Side-chain variants of a minibinder against a Paenibacillus thioesterase family protein

The site considered here, on a thioesterase family protein from Paenibacillus, posed a problem of mixed chemistry. Its strands and loops presented aromatic and aliphatic groups alongside charged side chains, so a binder had to cover nonpolar surface while accommodating the polar groups nearby. All structures and binding outcomes were computed, and none came from experiment.

Target sequence: MTLDNEAYSVIHKRIYFKNTDAGGVVYFGNVCEFIEAGCTEWLRMHALSLKEMLDQHHIFFVMKKVEIDFLHPVYYDESIEIRTSVKRIMHYWIDFHTEIRVNGDTRYVAGNRMVPVDLLTKKPAAIPEEVYAAVKGVCRV

Starting binder, 66 residues: GRENIEEVILTRDENGEAVVEARFRSDKGREEIEKLLEELKEAFQEGGFDSPEEVIELFFKLVKRL

The two are predicted to dock like this:
Amino acid sequence: MTLDNEAYSVIHKRIYFKNTDAGGVVYFGNVCEFIEAGCTEWLRMHALSLKEMLDQHHIFFVMKKVEIDFLHPVYYDESIEIRTSVKRIMHYWIDFHTEIRVNGDTRYVAGNRMVPVDLLTKKPAAIPEEVYAAVKGVCRV
Amino acid sequence: GRENIEEVILTRDENGEAVVEARFRSDKGREEIEKLLEELKEAFQEGGFDSPEEVIELFFKLVKRL
């Protein structure tokens, strides 16, 4: 276990057939779903949920880029831990870090960038100050 | 905040690297605005916006929050 001053979220999930290919290995595309879920729960826990941001600030996030290292396969019926933290925040976007673990062993490592978009205009927006401040308050690095 | 900044210019040098130039009316609030200028430079450099005007528009909205 690595201790640091970063806040994180953790999701536990069982891998079912729908998540795998014919060989029982998780489809690479499902990893993006795991990443997005982790980011969603991180924001819910430490800042505002995505629904609250939509309702209160009229913004939603788009995933602008994703990098995934597939270090080891994840198989049908394994239980994964989706562990997410903020790598960096600025007013134009949030960069997240995600690890997908099985029994403490890291199987996937990812980084992604989420960009806020105004719901009405569909143009880029700034991170709401309330969210920026909340993230800065828990992520002192 | 916004009244302390006279002009912001975004360009790219011959290597494609972002260059941000700003002219201030005074030093009041300058440190905070300079931090936002560094973010503006990075956002412009990284791309993903339809135009430089979009990035600058957000910068001035952020300055107003100061």
């Amino acid at each position: 276990m690595t201790l640091d001053n970063e806040a994180y979220s953790v999701i536990h999930k069982r891998i079912y057939f729908k998540n795998t290919d014919a060989g029982g290995v998780v489809y690479f595309g499902n990893v993006c779903e795991f990443i997005e879920a982790g980011c969603t729960e991180w924001l819910r826990m430490h800042a505002l949920s995505l629904k609250e941001m939509l309702d209160q600030h009229h913004i939603f996030f788009v995933m602008k880029k994703v990098e995934i290292d597939f270090l080891h396969p994840v198989y049908y019926d394994e239980s994964i831990e989706i562990r997410t933290s903020v790598k960096r925040i600025m007013h134009y976007w949030i960069d997240f870090h995600t690890e997908i673990r099985v029994n403490g062993d890291t199987r996937y490592v990812a980084g992604n960038r989420m960009v806020p978009v105004d719901l009405l205009t569909k143009k880029p927006a700034a991170i709401p100050e309330e969210v920026y401040a909340a993230v800065k308050g828990v992520c002192r690095v | 905040g916004r009244e302390n900044i006279e002009e912001v210019i975004l360009t790219r040098d011959e290597n494609g690297e972002a260059v941000v130039e700003a002219r201030f009316r005074s030093d009041k609030g300058r440190e905070e605005i300079e931090k936002l200028l560094e973010e503006l430079k990075e956002a412009f450099q990284e791309g993903g916006f339809d135009s430089p005007e979009e990035v600058i528009e957000l910068f001035f909205k952020l300055v107003k929050r100061l």

The binder met the target with two helices and the loop between them. Each variant was made from the running best, initially the starting design, and compared with it. All mutations were in the binder.

The first variant combined A43F and E46D in helix 1. A43 had rested against target Y92 and W93, while E46 had touched W93 and formed a salt bridge with target R113. The variant came out far behind in the prediction, with no reliable placement on the target. Phenylalanine may have crowded the aromatic rings, or the shorter aspartate may have fallen short of the arginine.

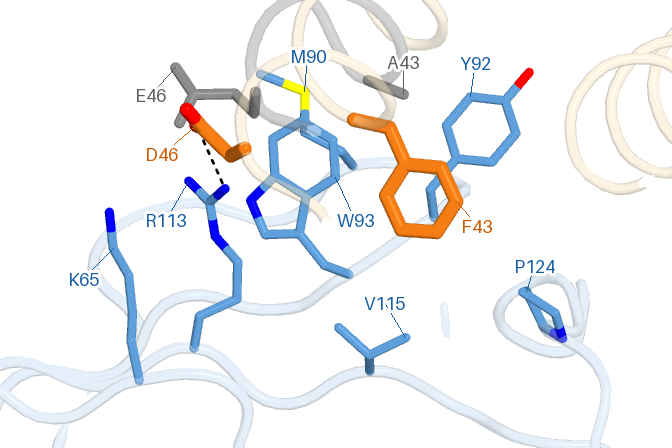
A43F and E46D near target Y92, W93 and R113, with old side chains gray, new ones orange and target residues blue. These views use one predicted model apiece and draw its polar contacts as dashes; a bond that most other predictions lack is treated as absent in the text.

E46N removed the charge facing target R113, and L62F enlarged a helix 2 leucine lying against target H91, Y92 and A126. This was a far poorer predicted binder, and its position was uncertain. Either the lost ion pair or the bulkier ring could have been responsible.

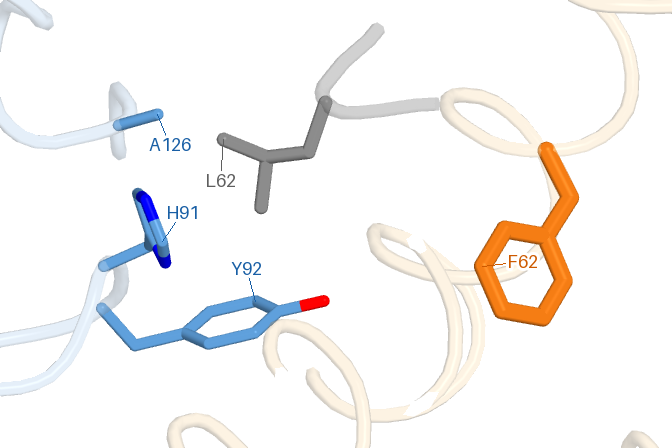
L62F overlaid on the earlier pose, beside target H91, Y92 and A126.

G48E, V55A and L62I were made together. The backbone of loop residue G48 had hydrogen-bonded to target K64, V55 had met target Y92 through packing and a backbone hydrogen bond, and L62 had touched target H91, Y92 and A126. The combination fell far behind in the prediction, leaving no dependable complex from which to tell the three effects apart.

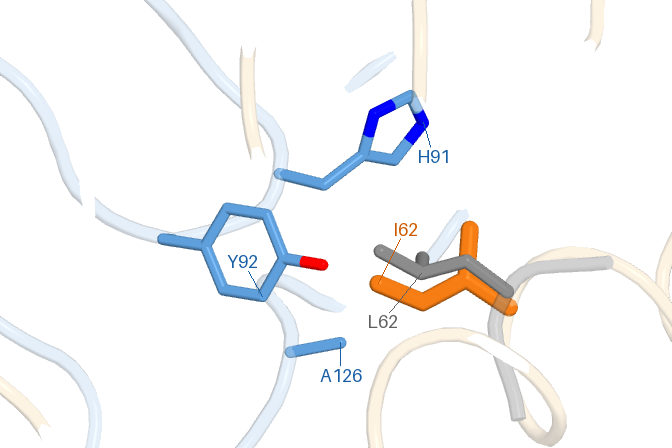
L62I beside target H91, Y92 and A126.

V55A and L62I were then tried alone, altering the same two helix 2 contacts around target Y92. The pair came out ahead in the prediction and became the running best. I62 kept the leucine's partners, whereas A55 only grazed Y92. Binder G47 gained a backbone hydrogen bond to target K64, and L58 reached target A126, although E54 lost its packing on target P124 and F59 its backbone bond to Y92. The helix may have settled slightly differently. The comparison also identified G48E as the damaging mutation in the preceding variant.

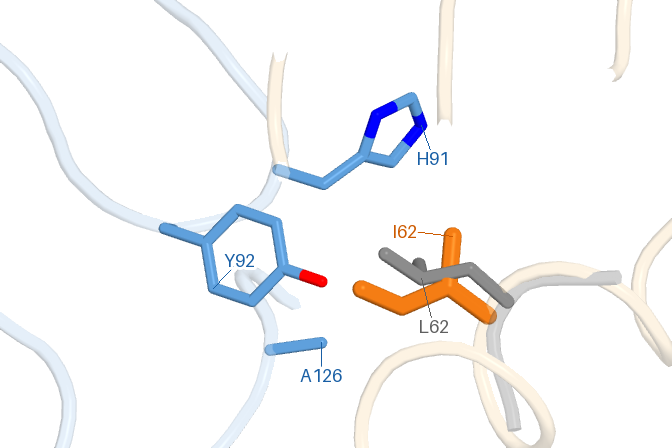
L62I with target H91, Y92 and A126 around it.

With V55A and L62I carried forward, the next variant added D27G, G48D and K64D. Binder D27 and K64 had made no steady contact, and G48 had only brushed target K64 and P124. The result was a poorer predicted binder. D48 formed a salt bridge with target K64 and E42 gained contact with target M90, but the G47 hydrogen bond and the packing of E39 on target H91 disappeared. Together with G48E, this suggested that an acid suited position 48 poorly, though the other mutations may have contributed.

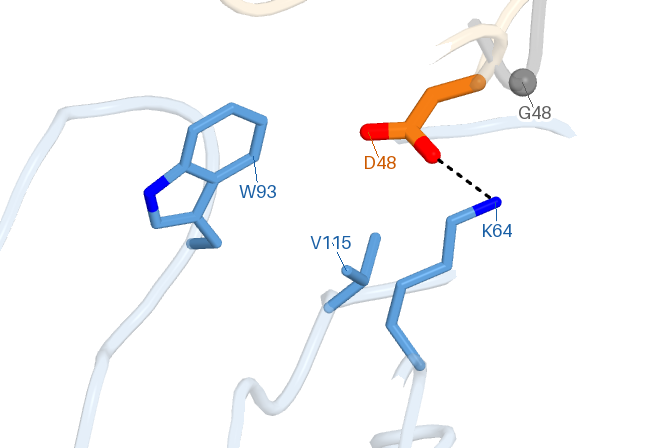
G48D near target K64, W93 and V115.

L36I, E39D and L58M involved both helices. L36 had touched target H91; E39 had lain along target M90, H91 and Y92, hydrogen-bonding to the histidine's backbone and side chain; and L58 had covered target Y92 and P124 through A126. In the prediction this variant finished far behind, without a well-defined binding mode. Shortening E39 by one methylene may have put its hydrogen bonds out of reach.

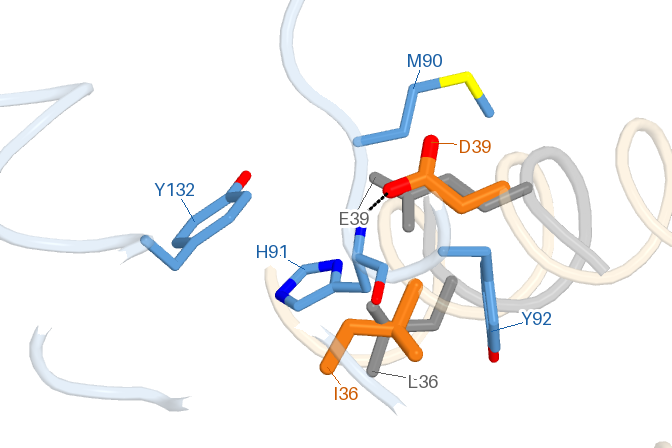
E39D and L36I near target M90, H91 and Y92.

E54Y, F59V and R65I all lay in helix 2. E54 had lightly touched target K123 and P124, and F59 target Y92, while R65 had hydrogen-bonded to the backbone of target I127 and leaned on E129. A far poorer predicted binder resulted, with unresolved contacts. Isoleucine could not supply arginine's side-chain hydrogen bond, and two new beta-branched residues may have weakened the helix.

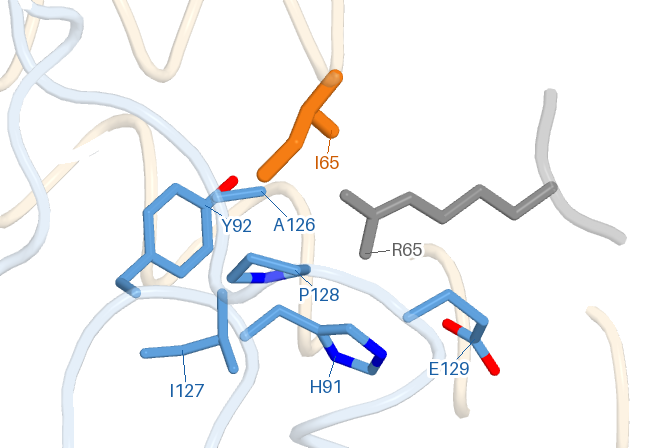
R65I overlaid on the earlier pose, near target I127, P128 and E129.

E39P and A43F replaced the glutamate bonded to target H91 and the alanine against target Y92 and W93. The prediction put this pair far behind and could not place it reliably. Proline probably disturbed helix 1 besides removing the carboxylate, and phenylalanine may again have been too large.

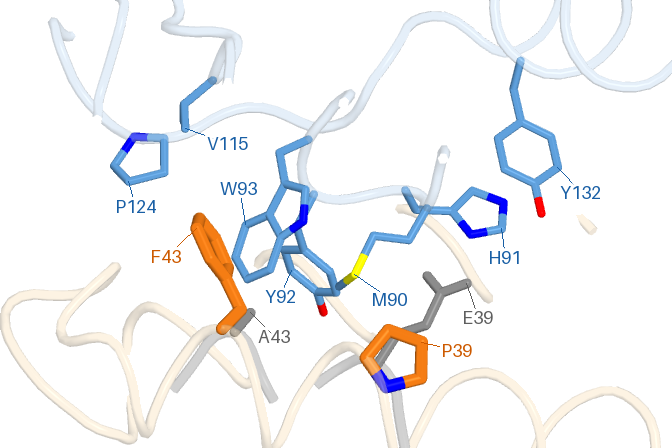
E39P and A43F overlaid on the earlier pose, near target H91, Y92 and W93.

E42D, A43I and E46W changed three residues touching target W93. E42 had also paired with target R88, and E46 with target K65 and R113. This was a much poorer predicted binder, lacking a credible pose. Added bulk around the tryptophan and disrupted salt bridges were both plausible causes.

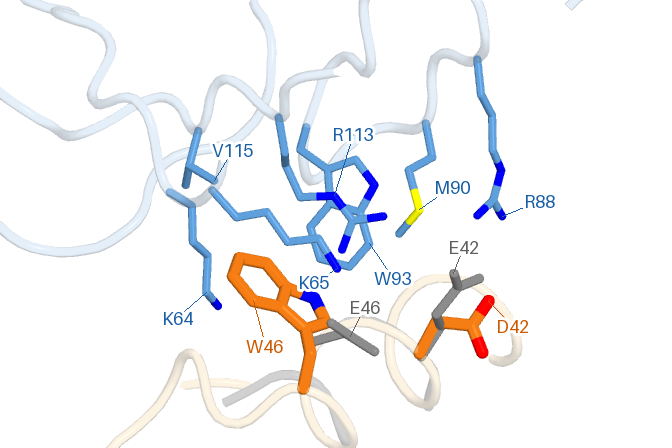
E46W and E42D overlaid on the earlier pose, near target R88, W93 and R113.

L58D and I62M altered neighbors on helix 2 that had shared target Y92 and A126. The variant came out far behind in the prediction, and no interface could be trusted. Burying aspartate on a largely nonpolar patch was probably costly, although its effect was not separated from that of the methionine.

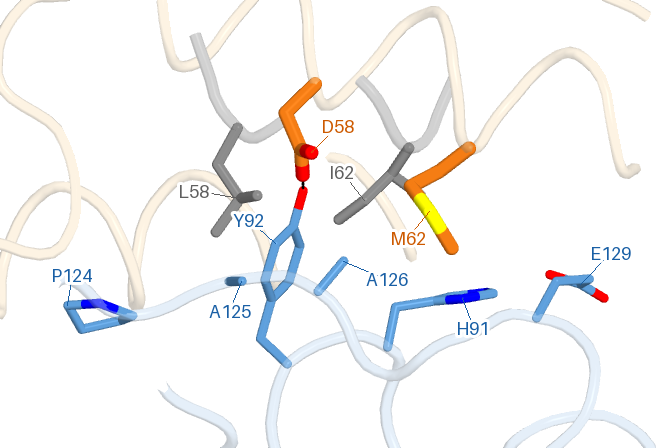
L58D and I62M near target Y92, P124, A125 and A126.

E39K reversed the charge beside target H91, while E46D shortened the acid paired with target K65 and R113. Together they gave a far poorer predicted binder with no settled orientation. Lysine, unable to accept hydrogen bonds as a carboxylate does, was presumably a poor match for the H91 backbone.

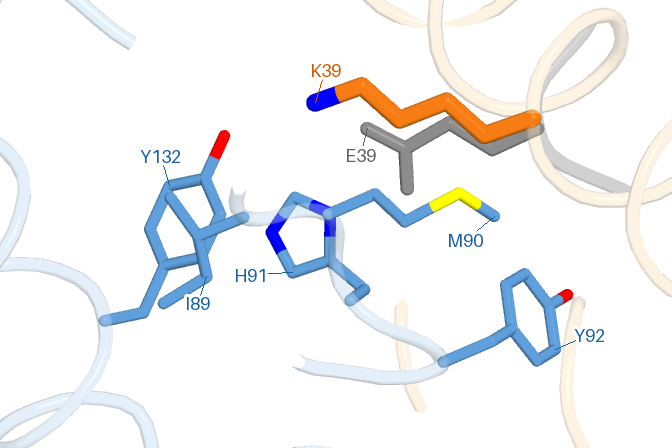
E39K overlaid on the earlier pose, near target M90, H91 and Y92.

E39N, I62Y and R65M affected, respectively, the hydrogen bonds to target H91, the packing on target H91, Y92 and A126, and the bond to target I127. The set landed far behind in the prediction, its contacts undetermined. Polar anchors on both helices may have been lost at once, and tyrosine may have been too bulky.

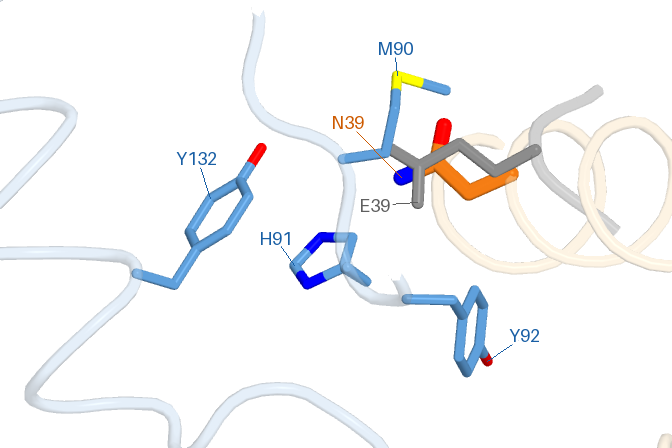
E39N near target M90, H91, Y92 and Y132.

In another variant, E42Q neutralized the partner of target R88, F49V shrank a loop residue lying on target Y92 and P124, and I62F enlarged the residue beside target H91 and A126. It was a far poorer predicted binder and had no convincing placement. Every variant with an aromatic residue at position 62 had fared similarly, hinting at limited room, but each carried other mutations.

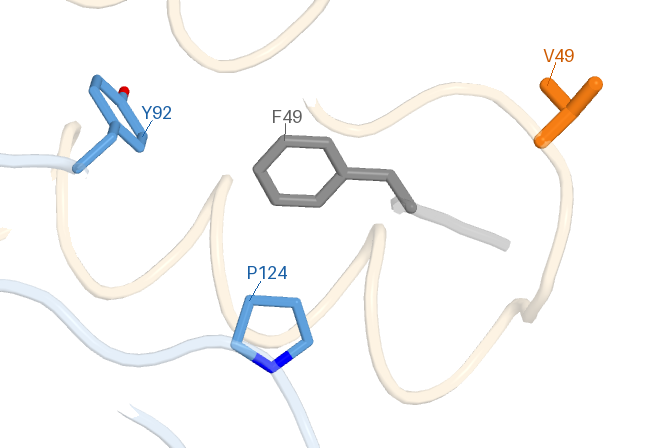
F49V overlaid on the earlier pose, beside target Y92 and P124.

E39D, E46M and R65Y replaced the polar partners of target H91, of K65 and R113, and of I127. This combination also came out far behind in the prediction. No reliable complex emerged, possibly because reach or charge had changed at three separate anchoring points.

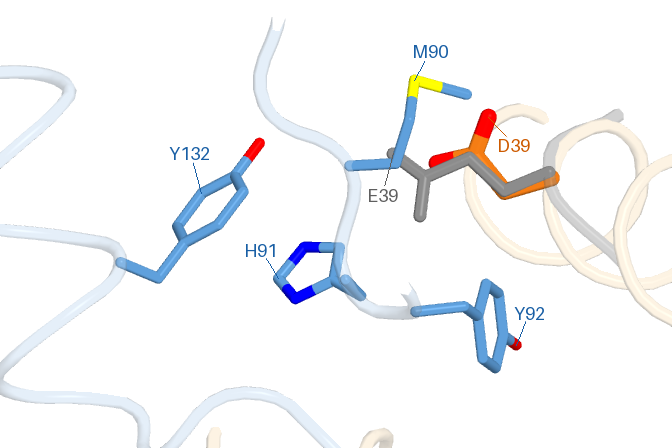
E39D near target M90, H91, Y92 and Y132.

L40I, E46P and L58I followed. L40 had only skimmed target Y92, E46 had bridged to target K65 and R113, and L58 had spanned target Y92 and P124 through A126. The outcome was a much poorer predicted binder of uncertain position. Proline removed the charge and may have distorted the end of helix 1, obscuring any effect of the isoleucines.

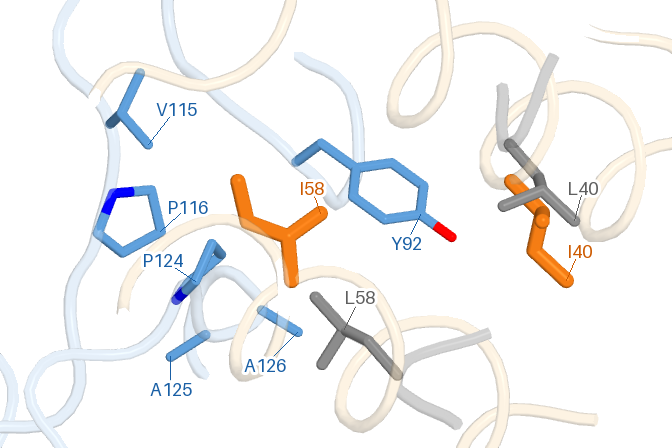
L58I and L40I overlaid on the earlier pose, near target Y92, P124 and A126.

F44Y, G47L and G48L lay at the end of helix 1 and in the loop. F44 had made no steady target contact, G47 had hydrogen-bonded through its backbone to target K64, and G48 had been marginally close to target K64 and P124. The variant came out ahead in the prediction, and all three mutations entered the running best. L47 exchanged the hydrogen bond for packing against target W93, V115 and P124, while L48 just grazed P124 and Y44 had no steady contact. Binder D50 gained a salt bridge with target K123, which E54 now also leaned on. Contacts were lost between A43 and target W93 and between F49 and target Y92, as was the E46 salt bridge to target K65. Burial of nonpolar surface by L47 seemed the likeliest benefit, though no variant isolated it.

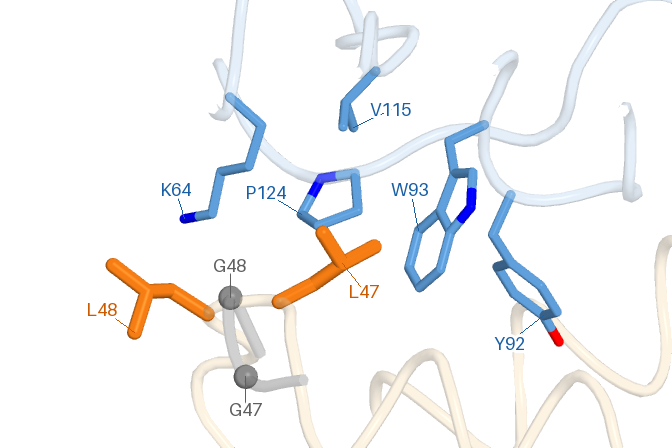
G47L and G48L near target K64, W93, V115 and P124.

On this background, E39N and L40Q replaced the glutamate bonded to target H91 and the leucine at the edge of target Y92. The pair made a far poorer predicted binder, with no dependable pose. The shorter, neutral asparagine may have failed to reproduce the glutamate's hydrogen bonds.

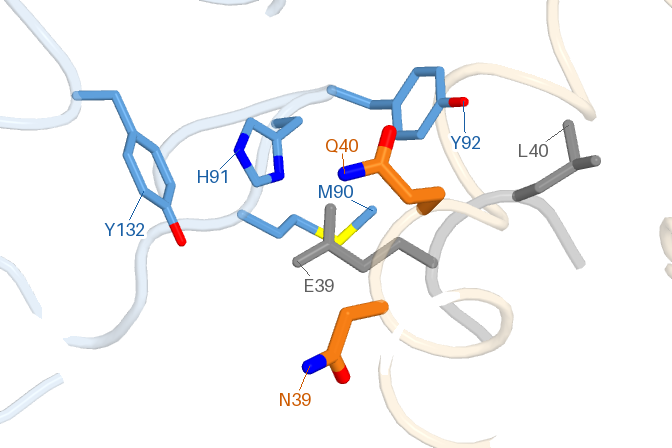
E39N and L40Q overlaid on the earlier pose, near target M90, H91 and Y92.

E39S with L40Q changed the same residues facing target H91 and Y92. It too fell far behind in the prediction and could not be positioned with confidence. Serine probably lacked the reach, but the shared L40Q could also have explained both results by disturbing the binder's own packing.

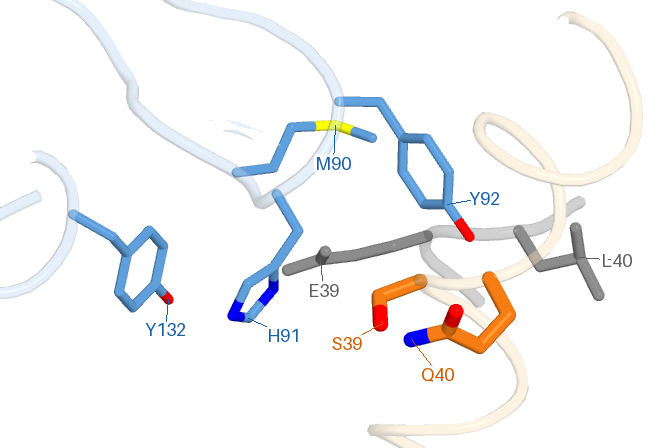
E39S and L40Q overlaid on the earlier pose, near target M90, H91 and Y92.

The best design overall carried F44Y, G47L, G48L, V55A and L62I. It was a far better predicted binder than the start and had a confidently modelled interface.

Final binder: GRENIEEVILTRDENGEAVVEARFRSDKGREEIEKLLEELKEAYQELLFDSPEEAIELFFKIVKRL

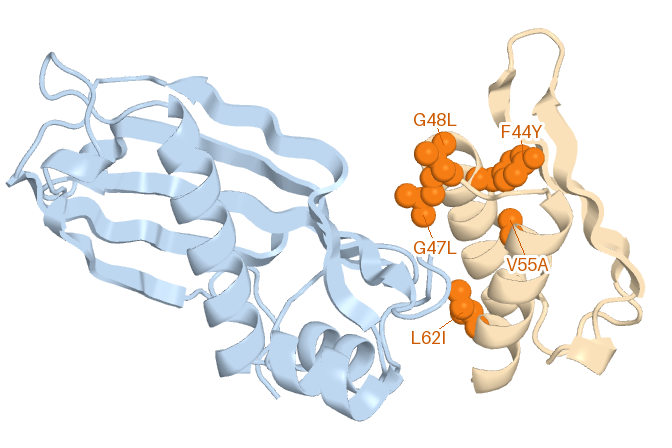
The final complex, with the target pale blue, the binder pale orange and side chains differing from the start as orange spheres.

The predictions favored aliphatic side chains over the target's nonpolar surface: binder L47 against target W93, V115 and P124, L58 against Y92, P124 and A125, and I62 against H91, Y92 and A126. Binder L36 and F49 extended this packing, and alanine suited positions 43 and 55 near target Y92. Around these they favored charged residues of matching reach, with binder E39 hydrogen-bonded to target H91, E42, E46 and D50 paired with target R88, R113 and K123, respectively, and binder R65 bonded to the target I127 backbone.

The predictions disfavored an acid at binder position 48, most clearly glutamate. They also disfavored variants that replaced E39, E42, E46, L58 or R65, enlarged A43, put an aromatic ring at position 62 or introduced proline into helix 1. Because those mutations always came in combination, their individual costs remained uncertain.